The target is the (S)-ureidoglycine aminohydrolase cupin domain-containing protein from a Gammaproteobacteria bacterium.

Target sequence: MVNNTGFLKTTVNANEYEPFMIGDKQAGEVHWLGTTNSSDLPTFSGLWRCEPMKFDYEFPGDEYIHVLEGSLLIETETENYNLNKGDVVLFHKGIKSVWTIKSSFKKFFVIDNC

Starting minibinder, 75 residues: SKYQRLKKAIEEFVPYAKEQGLDSLASDFEDDLAQYEFNSEKEFRAVMIIIDMLAKAMDPKVREKLEELLDEALN

Modelled complex:
Amino acid sequence: MVNNTGFLKTTVNANEYEPFMIGDKQAGEVHWLGTTNSSDLPTFSGLWRCEPMKFDYEFPGDEYIHVLEGSLLIETETENYNLNKGDVVLFHKGIKSVWTIKSSFKKFFVIDNC
Amino acid sequence: SKYQRLKKAIEEFVPYAKEQGLDSLASDFEDDLAQYEFNSEKEFRAVMIIIDMLAKAMDPKVREKLEELLDEALN
């Protein structure tokens, strides 16, 4: 994940995904772009896809999401957010949420400040 | 020190990952071994954050091995 060449590239059409696990339960699949240490702490980025399901998710860092396909409902203590293709959003570290994947979903994400 | 014990746990995990055919995962940890000095709390926390995030994507058998090595090193 850490790349010392100064250049990382993938494509939203990438096909190489790994299972993403929350405990022993699979919550979609991930295709990592990489990690960087520009501020002494790691930043994670990549693609994530998931078929319809529901799961709890507490944001481990500040997460930027660009929705590439499908629909996602994120319920938090304060509000519920419907995310659709084209949406770009930020959720701050520590927010407790419930994710409901409504249709075959794909996002680009960056998680910072873990 | 716990810093050098963490380094050793990662060094032991690398050949295991290669034996499992996980060359990309092994390379990621080899890069960490080359990048960090393993002598500060800041680096320790950064490496543990990387491990925790990558462990979410690991096959449970592989994750269990890594957790075993970390537990032996840090506890």

All structures and binding changes described here are computed predictions rather than measurements.

## Mutant 1: Leu54Ser

The Leu54Ser mutant will presumably bind about as well as the starting design. The substitution exchanges a hydrophobic side chain in helix 3 for a small polar one, but neither sequence is placed reliably on the target, so there are no contacts to compare. The starting sequence remains the working design.

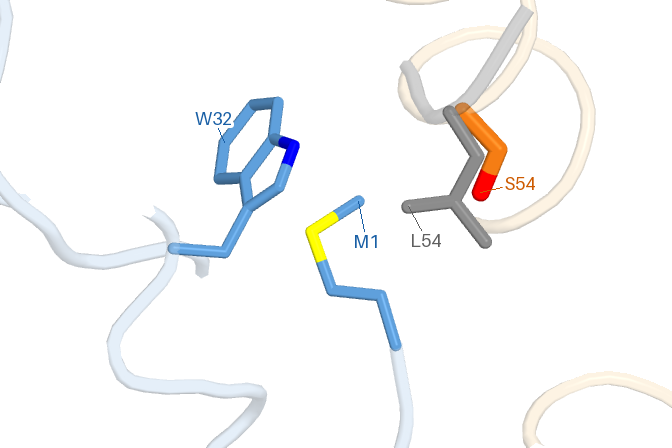
Leu54Ser is shown with target Met1 and Trp32, with the old side chain in gray, the new one in orange and target residues in blue. Dashes in these pictures mark polar contacts in a single prediction; only those that persist from model to model count as bonds in the text.

## Mutant 2: Asp28Ile and Met53Phe

According to the prediction, the mutant with Asp28Ile and Met53Phe binds far better than the working design. The binder now takes up a well-defined position. Ile28, in helix 2, lies against target Trp32 and Gly34, while Phe53, in helix 3, meets target Trp32, Phe44, Pro60 and Cys114. This largely nonpolar surface plausibly suits isoleucine better than a charged aspartate and welcomes an aromatic ring, although the two contributions cannot be separated. Both substitutions enter the working design.

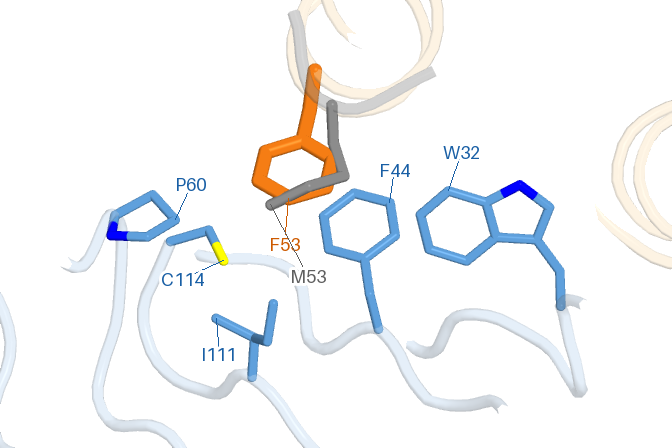
Met53Phe is shown with target Trp32, Phe44, Pro60, Ile111 and Cys114.

## Mutant 3: Arg45Met

The likely effect of Arg45Met is that binding gets neither stronger nor weaker. Neither arginine nor methionine makes a lasting contact with the target from this helix 3 position, which may be why losing the charge matters so little. The working design keeps Arg45.

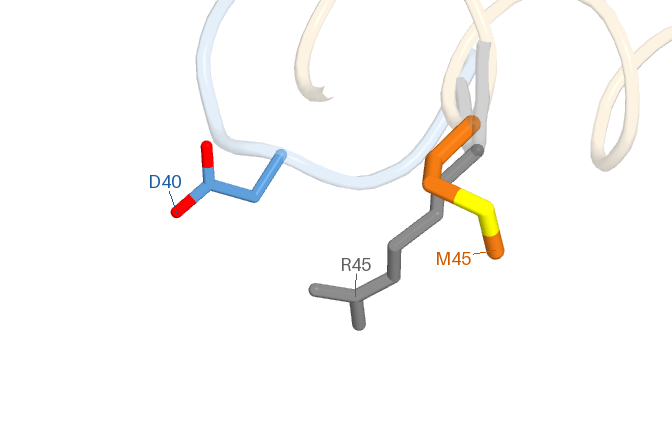
Arg45Met is shown with target Asp40.

## Mutant 4: Lys42Arg and Ile50Glu

If Lys42Arg and Ile50Glu are made together in helix 3, binding will probably be much the same. Lys42 only grazes target Asp40, whereas Arg42 forms a salt bridge with it. Ile50 rests on target Thr35, Pro42 and Phe44; Glu50 keeps the latter two and hydrogen-bonds to target Asn37. The new polar interactions may offset the cost of putting a carboxylate beside nonpolar rings. Neither substitution is kept.

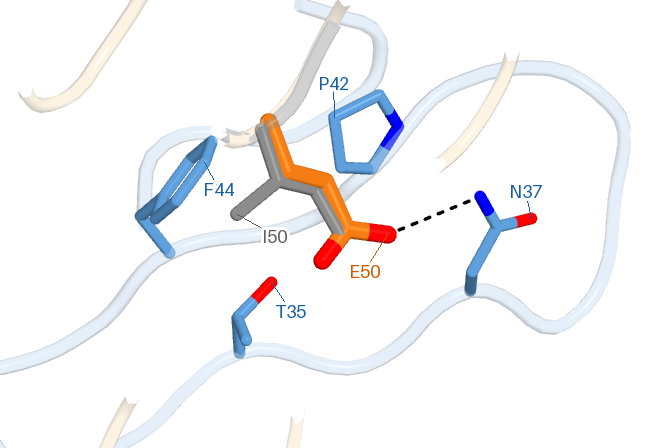
Ile50Glu is shown with target Thr35, Asn37, Pro42 and Phe44.

## Mutant 5: Tyr36Val and Lys56Val

With Tyr36Val and Lys56Val in place, the binder is predicted to fall far short of the working design. Beforehand, Tyr36 in a binder loop lies against target Met1, and Lys56 in helix 3 brushes target Met21. The mutant has no dependable placement on the target. The lost aromatic ring or valine's low helix propensity could be responsible, but the pair does not reveal which. Both substitutions are discarded.

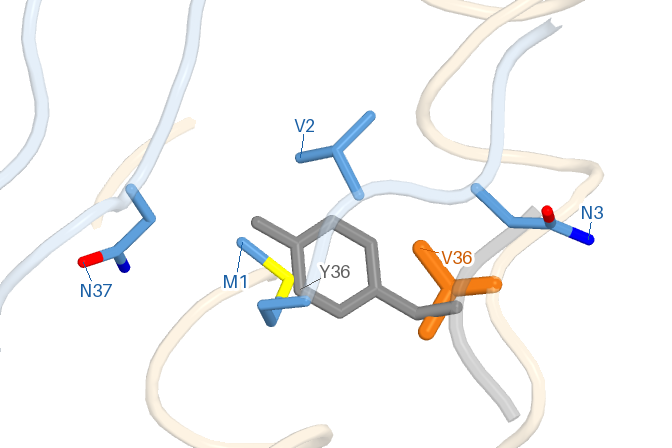
Tyr36Val is shown with target Met1, Val2, Asn3 and Asn37.

## Mutant 6: Gln35Trp and Ile50Leu

Combining Gln35Trp with Ile50Leu weakens predicted binding. Gln35, in helix 2, just reaches target Val2 and Asn3, while the larger Trp35 lies along target Asn4, Thr5 and Gly6. Leu50 retains isoleucine's partners, target Thr35, Pro42 and Phe44. These contacts do not explain the decline, and they show that added packing need not improve a design. The working design is unchanged.

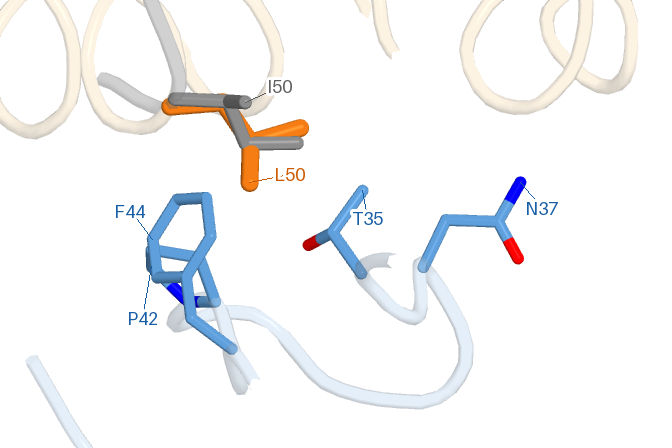
Ile50Leu is shown with target Thr35, Asn37, Pro42 and Phe44.

## Mutant 7: Lys42Tyr and Glu43Tyr

The mutant carrying Lys42Tyr and Glu43Tyr will presumably bind far more weakly than the working design. The original helix 3 residues make only glancing contacts, Lys42 with target Asp40 and Glu43 with target Met1, yet the mutant can no longer be positioned with confidence. Adjacent bulky rings in place of charged side chains may disturb the helix or its approach to the target. Neither is retained.

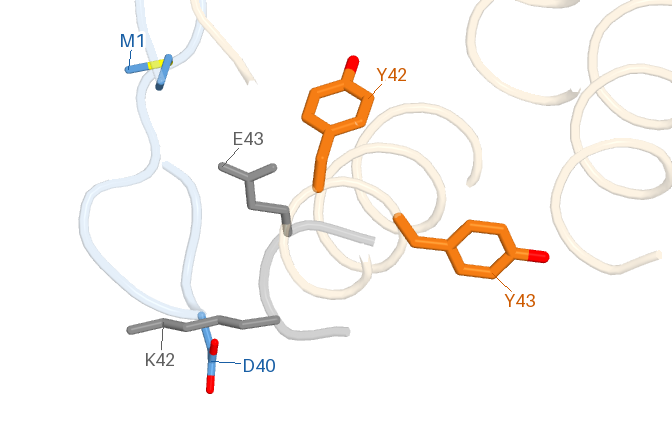
Lys42Tyr and Glu43Tyr are shown with target Met1 and Asp40, with the mutant laid onto the earlier design's pose.

## Mutant 8: Arg63Ser

According to the prediction, the Arg63Ser mutant binds worse than the working design. From helix 4, Arg63 lightly touches target Met21 and Gly23, whereas the short serine makes no persistent contact. Elsewhere, binder Ile28 loses its packing against target Gly34, suggesting that a peripheral residue can influence how the central ones sit. Arg63 stays.

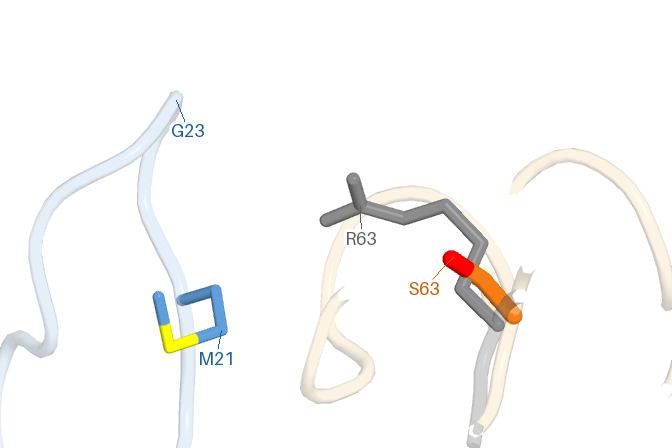
Arg63Ser is shown with target Met21 and Gly23.

## Mutant 9: Gln35Val

The likely effect of Gln35Val is little change in binding. Glutamine skims target Val2 and Asn3, and valine skims target Asn3 and Asn4. One marginal interaction replaces another, so the side chain seems to contribute little in this setting. The working design keeps Gln35.

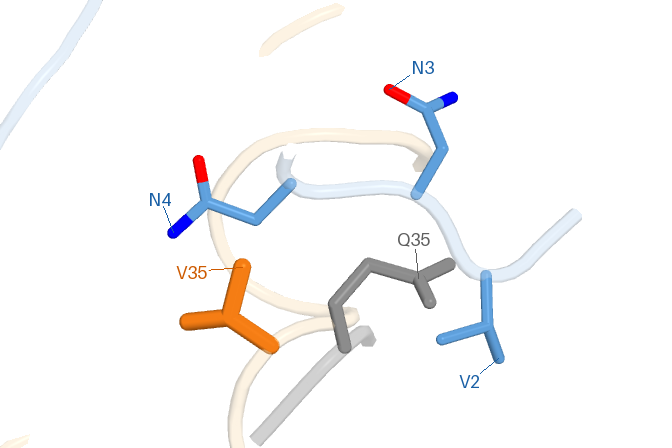
Gln35Val is shown with target Val2, Asn3 and Asn4.

## Mutant 10: Asp32Val

If Asp32Val is made in helix 2, binding will probably improve. Asp32 packs against target Thr35, which Val32 scarcely reaches, but neighboring binder residues gain contacts. Ile28 now meets target Thr35, Asp31 meets target Leu8, and Gln35 hydrogen-bonds to the backbone of target Thr35. The benefit therefore looks indirect: removing the carboxylate may let helix 2 settle more closely. Val32 joins the working design.

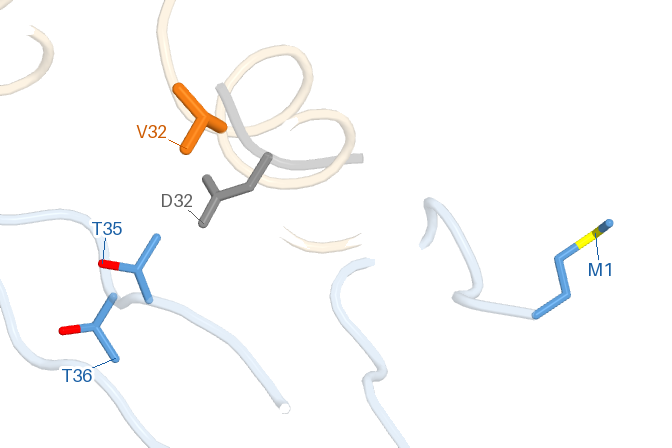
Asp32Val is shown with target Met1, Thr35 and Thr36.

## Mutant 11: Asp31Gln

With Asp31Gln in place, the binder is expected to outbind the working design. This helix 2 residue keeps its contact with target Leu8 and adds hydrogen bonds to the backbone of target Leu33 and Thr35. Glutamine reaches farther than aspartate, and its amide can donate as well as accept hydrogen bonds, which plausibly suits an exposed stretch of backbone. Gln31 is carried forward.

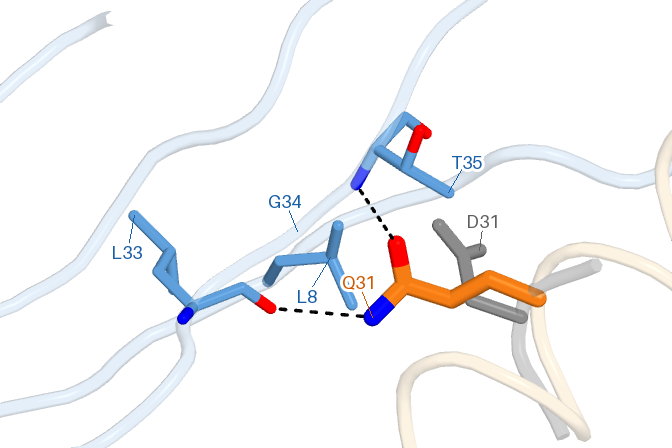
Asp31Gln is shown with target Leu8, Leu33, Gly34 and Thr35.

## Mutant 12: Gln35Asn

The conservative substitution Gln35Asn leaves predicted binding about as it is. Gln35 hydrogen-bonds to the backbone of target Thr35 and rests on target Thr36. Asn35 instead bonds through its own backbone to target Asn37, while binder Tyr36 loses a hydrogen bond to that same residue. The rearrangement appears to cost little, but it offers no advantage, and Gln35 stays.

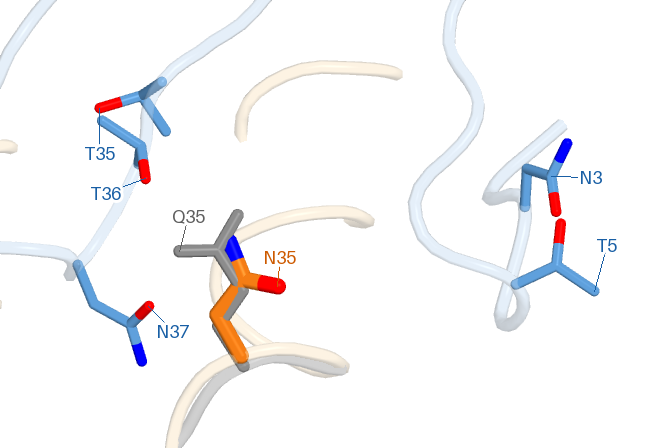
Gln35Asn is shown with target Asn3, Thr5, Thr35, Thr36 and Asn37.

## Mutant 13: Ala57Tyr

The Ala57Tyr mutant will presumably bind on par with the working design. At this helix 3 position, both residues lie against target Phe20 and form a backbone-to-backbone hydrogen bond with target Met21. Such a bond needs no particular side chain, and the ring finds no new partner, which may explain the tie. Ala57 is retained.

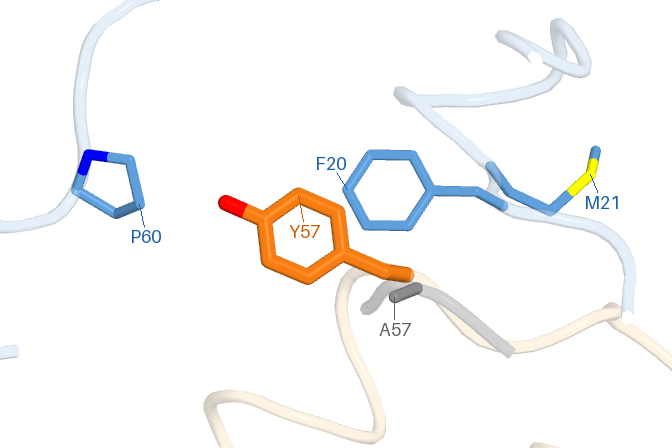
Ala57Tyr is shown with target Phe20, Met21 and Pro60.

## Mutant 14: Ser24Ala and Gln35Val

According to the prediction, the mutant with Ser24Ala and Gln35Val binds far worse than the working design. Ser24, early in helix 2, packs against target His31 and Trp32 and hydrogen-bonds to the Trp32 backbone. Alanine keeps the Trp32 packing and a backbone hydrogen bond to target Glu16, but loses the His31 contact and the bond to Trp32. Val35 gives up target Thr35 and Thr36 for a faint contact with target Thr5, and binder Asp23 stops packing against target Glu16.

The missing serine hydroxyl is the likelier cause, since position 35 tolerates asparagine and, in an earlier background, valine. Ser24Ala is not tested alone, however, so this remains an inference. Both substitutions are discarded.

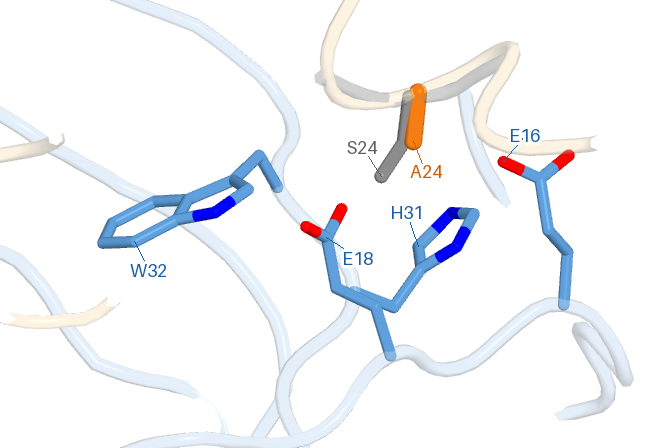
Ser24Ala is shown with target Glu16, Glu18, His31 and Trp32.

## Mutant 15: Asp59Thr

The likely effect of Asp59Thr is that binding gets stronger. In the loop after helix 3, aspartate hardly meets target Pro19 and Met21, whereas threonine packs against both. An uncharged side chain with a methyl group plausibly suits these nonpolar partners. Elsewhere, binder Asp23 shifts its backbone hydrogen bond from target Glu16 to Glu18 and loses its Glu16 packing, and binder Pro60 loses its packing against target Met21. Thr59 enters the working design.

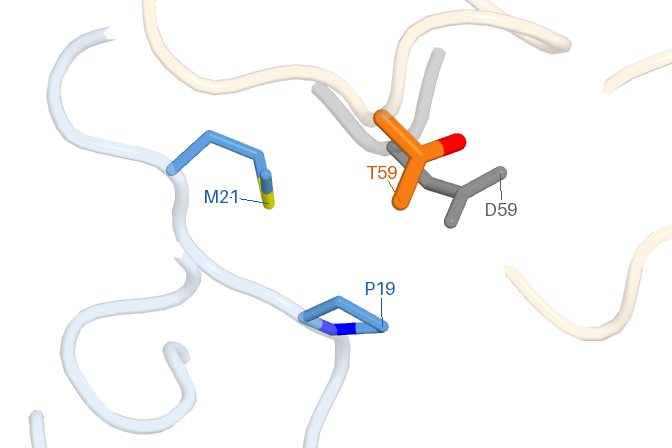
Asp59Thr is shown with target Pro19 and Met21.

## Mutant 16: Lys56Ile

If Lys56Ile is made, binding will probably be compromised. Both side chains merely brush target Met21, so the local contacts do not explain the result, though binder Ala34 loses its contact with target Asn4. A β-branched residue may sit poorly here in helix 3, an idea also consistent with the double mutant containing Lys56Val. Lys56 stays.

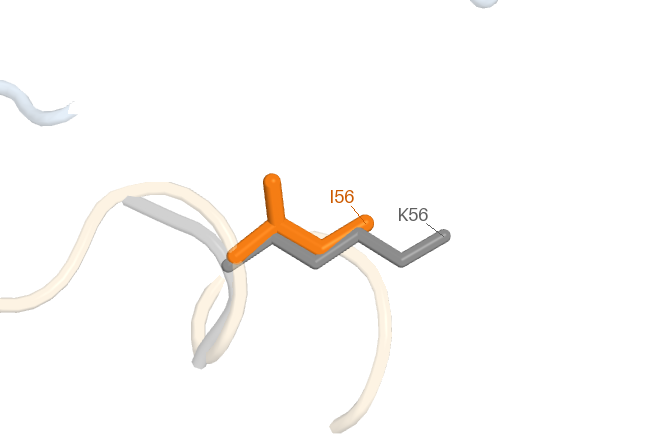
Lys56Ile is shown with no target residue close enough to be drawn.

## Mutant 17: Ala57Ile

With Ala57Ile in place, the binder is predicted to match the working design. Isoleucine preserves the packing against target Phe20 and the backbone bond with target Met21, and it also reaches target Trp32. Binder Ala34 meanwhile loses target Asn4, so gain and loss may cancel. The working design keeps alanine.

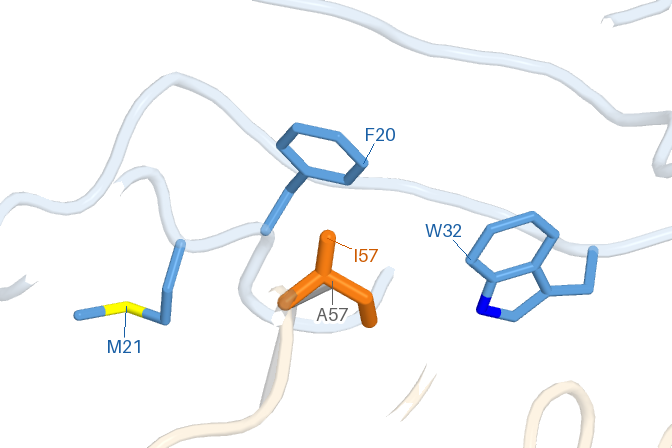
Ala57Ile is shown with target Phe20, Met21 and Trp32.

## Mutant 18: Leu25Phe and Phe53Tyr

The aromatic substitutions Leu25Phe and Phe53Tyr together leave predicted binding essentially unchanged. In helix 2, Phe25 keeps leucine's backbone hydrogen bond to target Glu18 and its contact with target Trp32, adding packing against target Glu18 and Val30. Tyr53 has the same partners as Phe53, and binder Ala34 again loses target Asn4. The site seems to accommodate the larger side chains without profiting from them, and neither is adopted.

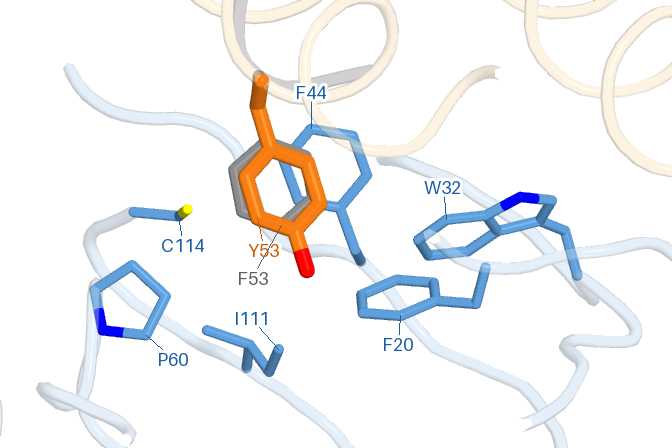
Phe53Tyr is shown with target Phe20, Trp32, Phe44, Pro60, Ile111 and Cys114.

## The final design and the target's preferences

The best design carries Asp28Ile, Asp31Gln, Asp32Val, Met53Phe and Asp59Thr. It is predicted to bind far better than the starting design, with a confidently modelled interface.

Final sequence: SKYQRLKKAIEEFVPYAKEQGLDSLASIFEQVLAQYEFNSEKEFRAVMIIIDFLAKAMTPKVREKLEELLDEALN

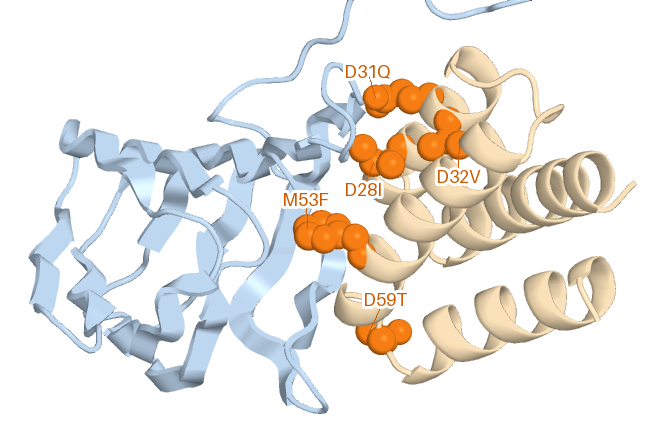
The whole final complex is shown with the target in pale blue, the binder in pale orange and the side chains that differ from the start as orange spheres.

The predictions favor a hydrophobic face, built from helices 2 and 3, that covers target Trp32 and Phe44. An aliphatic Ile28 and an aromatic Phe53 together give the one large improvement. Around them, binder Leu25, Ile49, Ile50 and Leu54 extend the packing from target Trp32 to Pro42.

Beside this patch, the predictions favor uncharged polar side chains that can bond to the target's backbone: a serine at binder position 24 for target Trp32, and a glutamine at 31 for target Leu33 and Thr35. Threonine at 59 suits target Pro19 and Met21, and valine at 32 appears to help its neighbors engage. Binder position 57 bonds through its backbone and accepts small or large side chains.

The predictions argue against aspartate at binder positions 31, 32 and 59, and possibly 28, and against shortening Arg63 to serine or putting isoleucine at 56. Paired substitutions suggest, less certainly, keeping Ser24 and Tyr36 and avoiding tyrosines at both 42 and 43, or Trp35 together with Leu50. Extra bulk at positions that already pack brings no predicted gain in the mutants at 25 and 57. This target appears to prefer a nonpolar center bordered by neutral, well-placed hydrogen-bonding groups.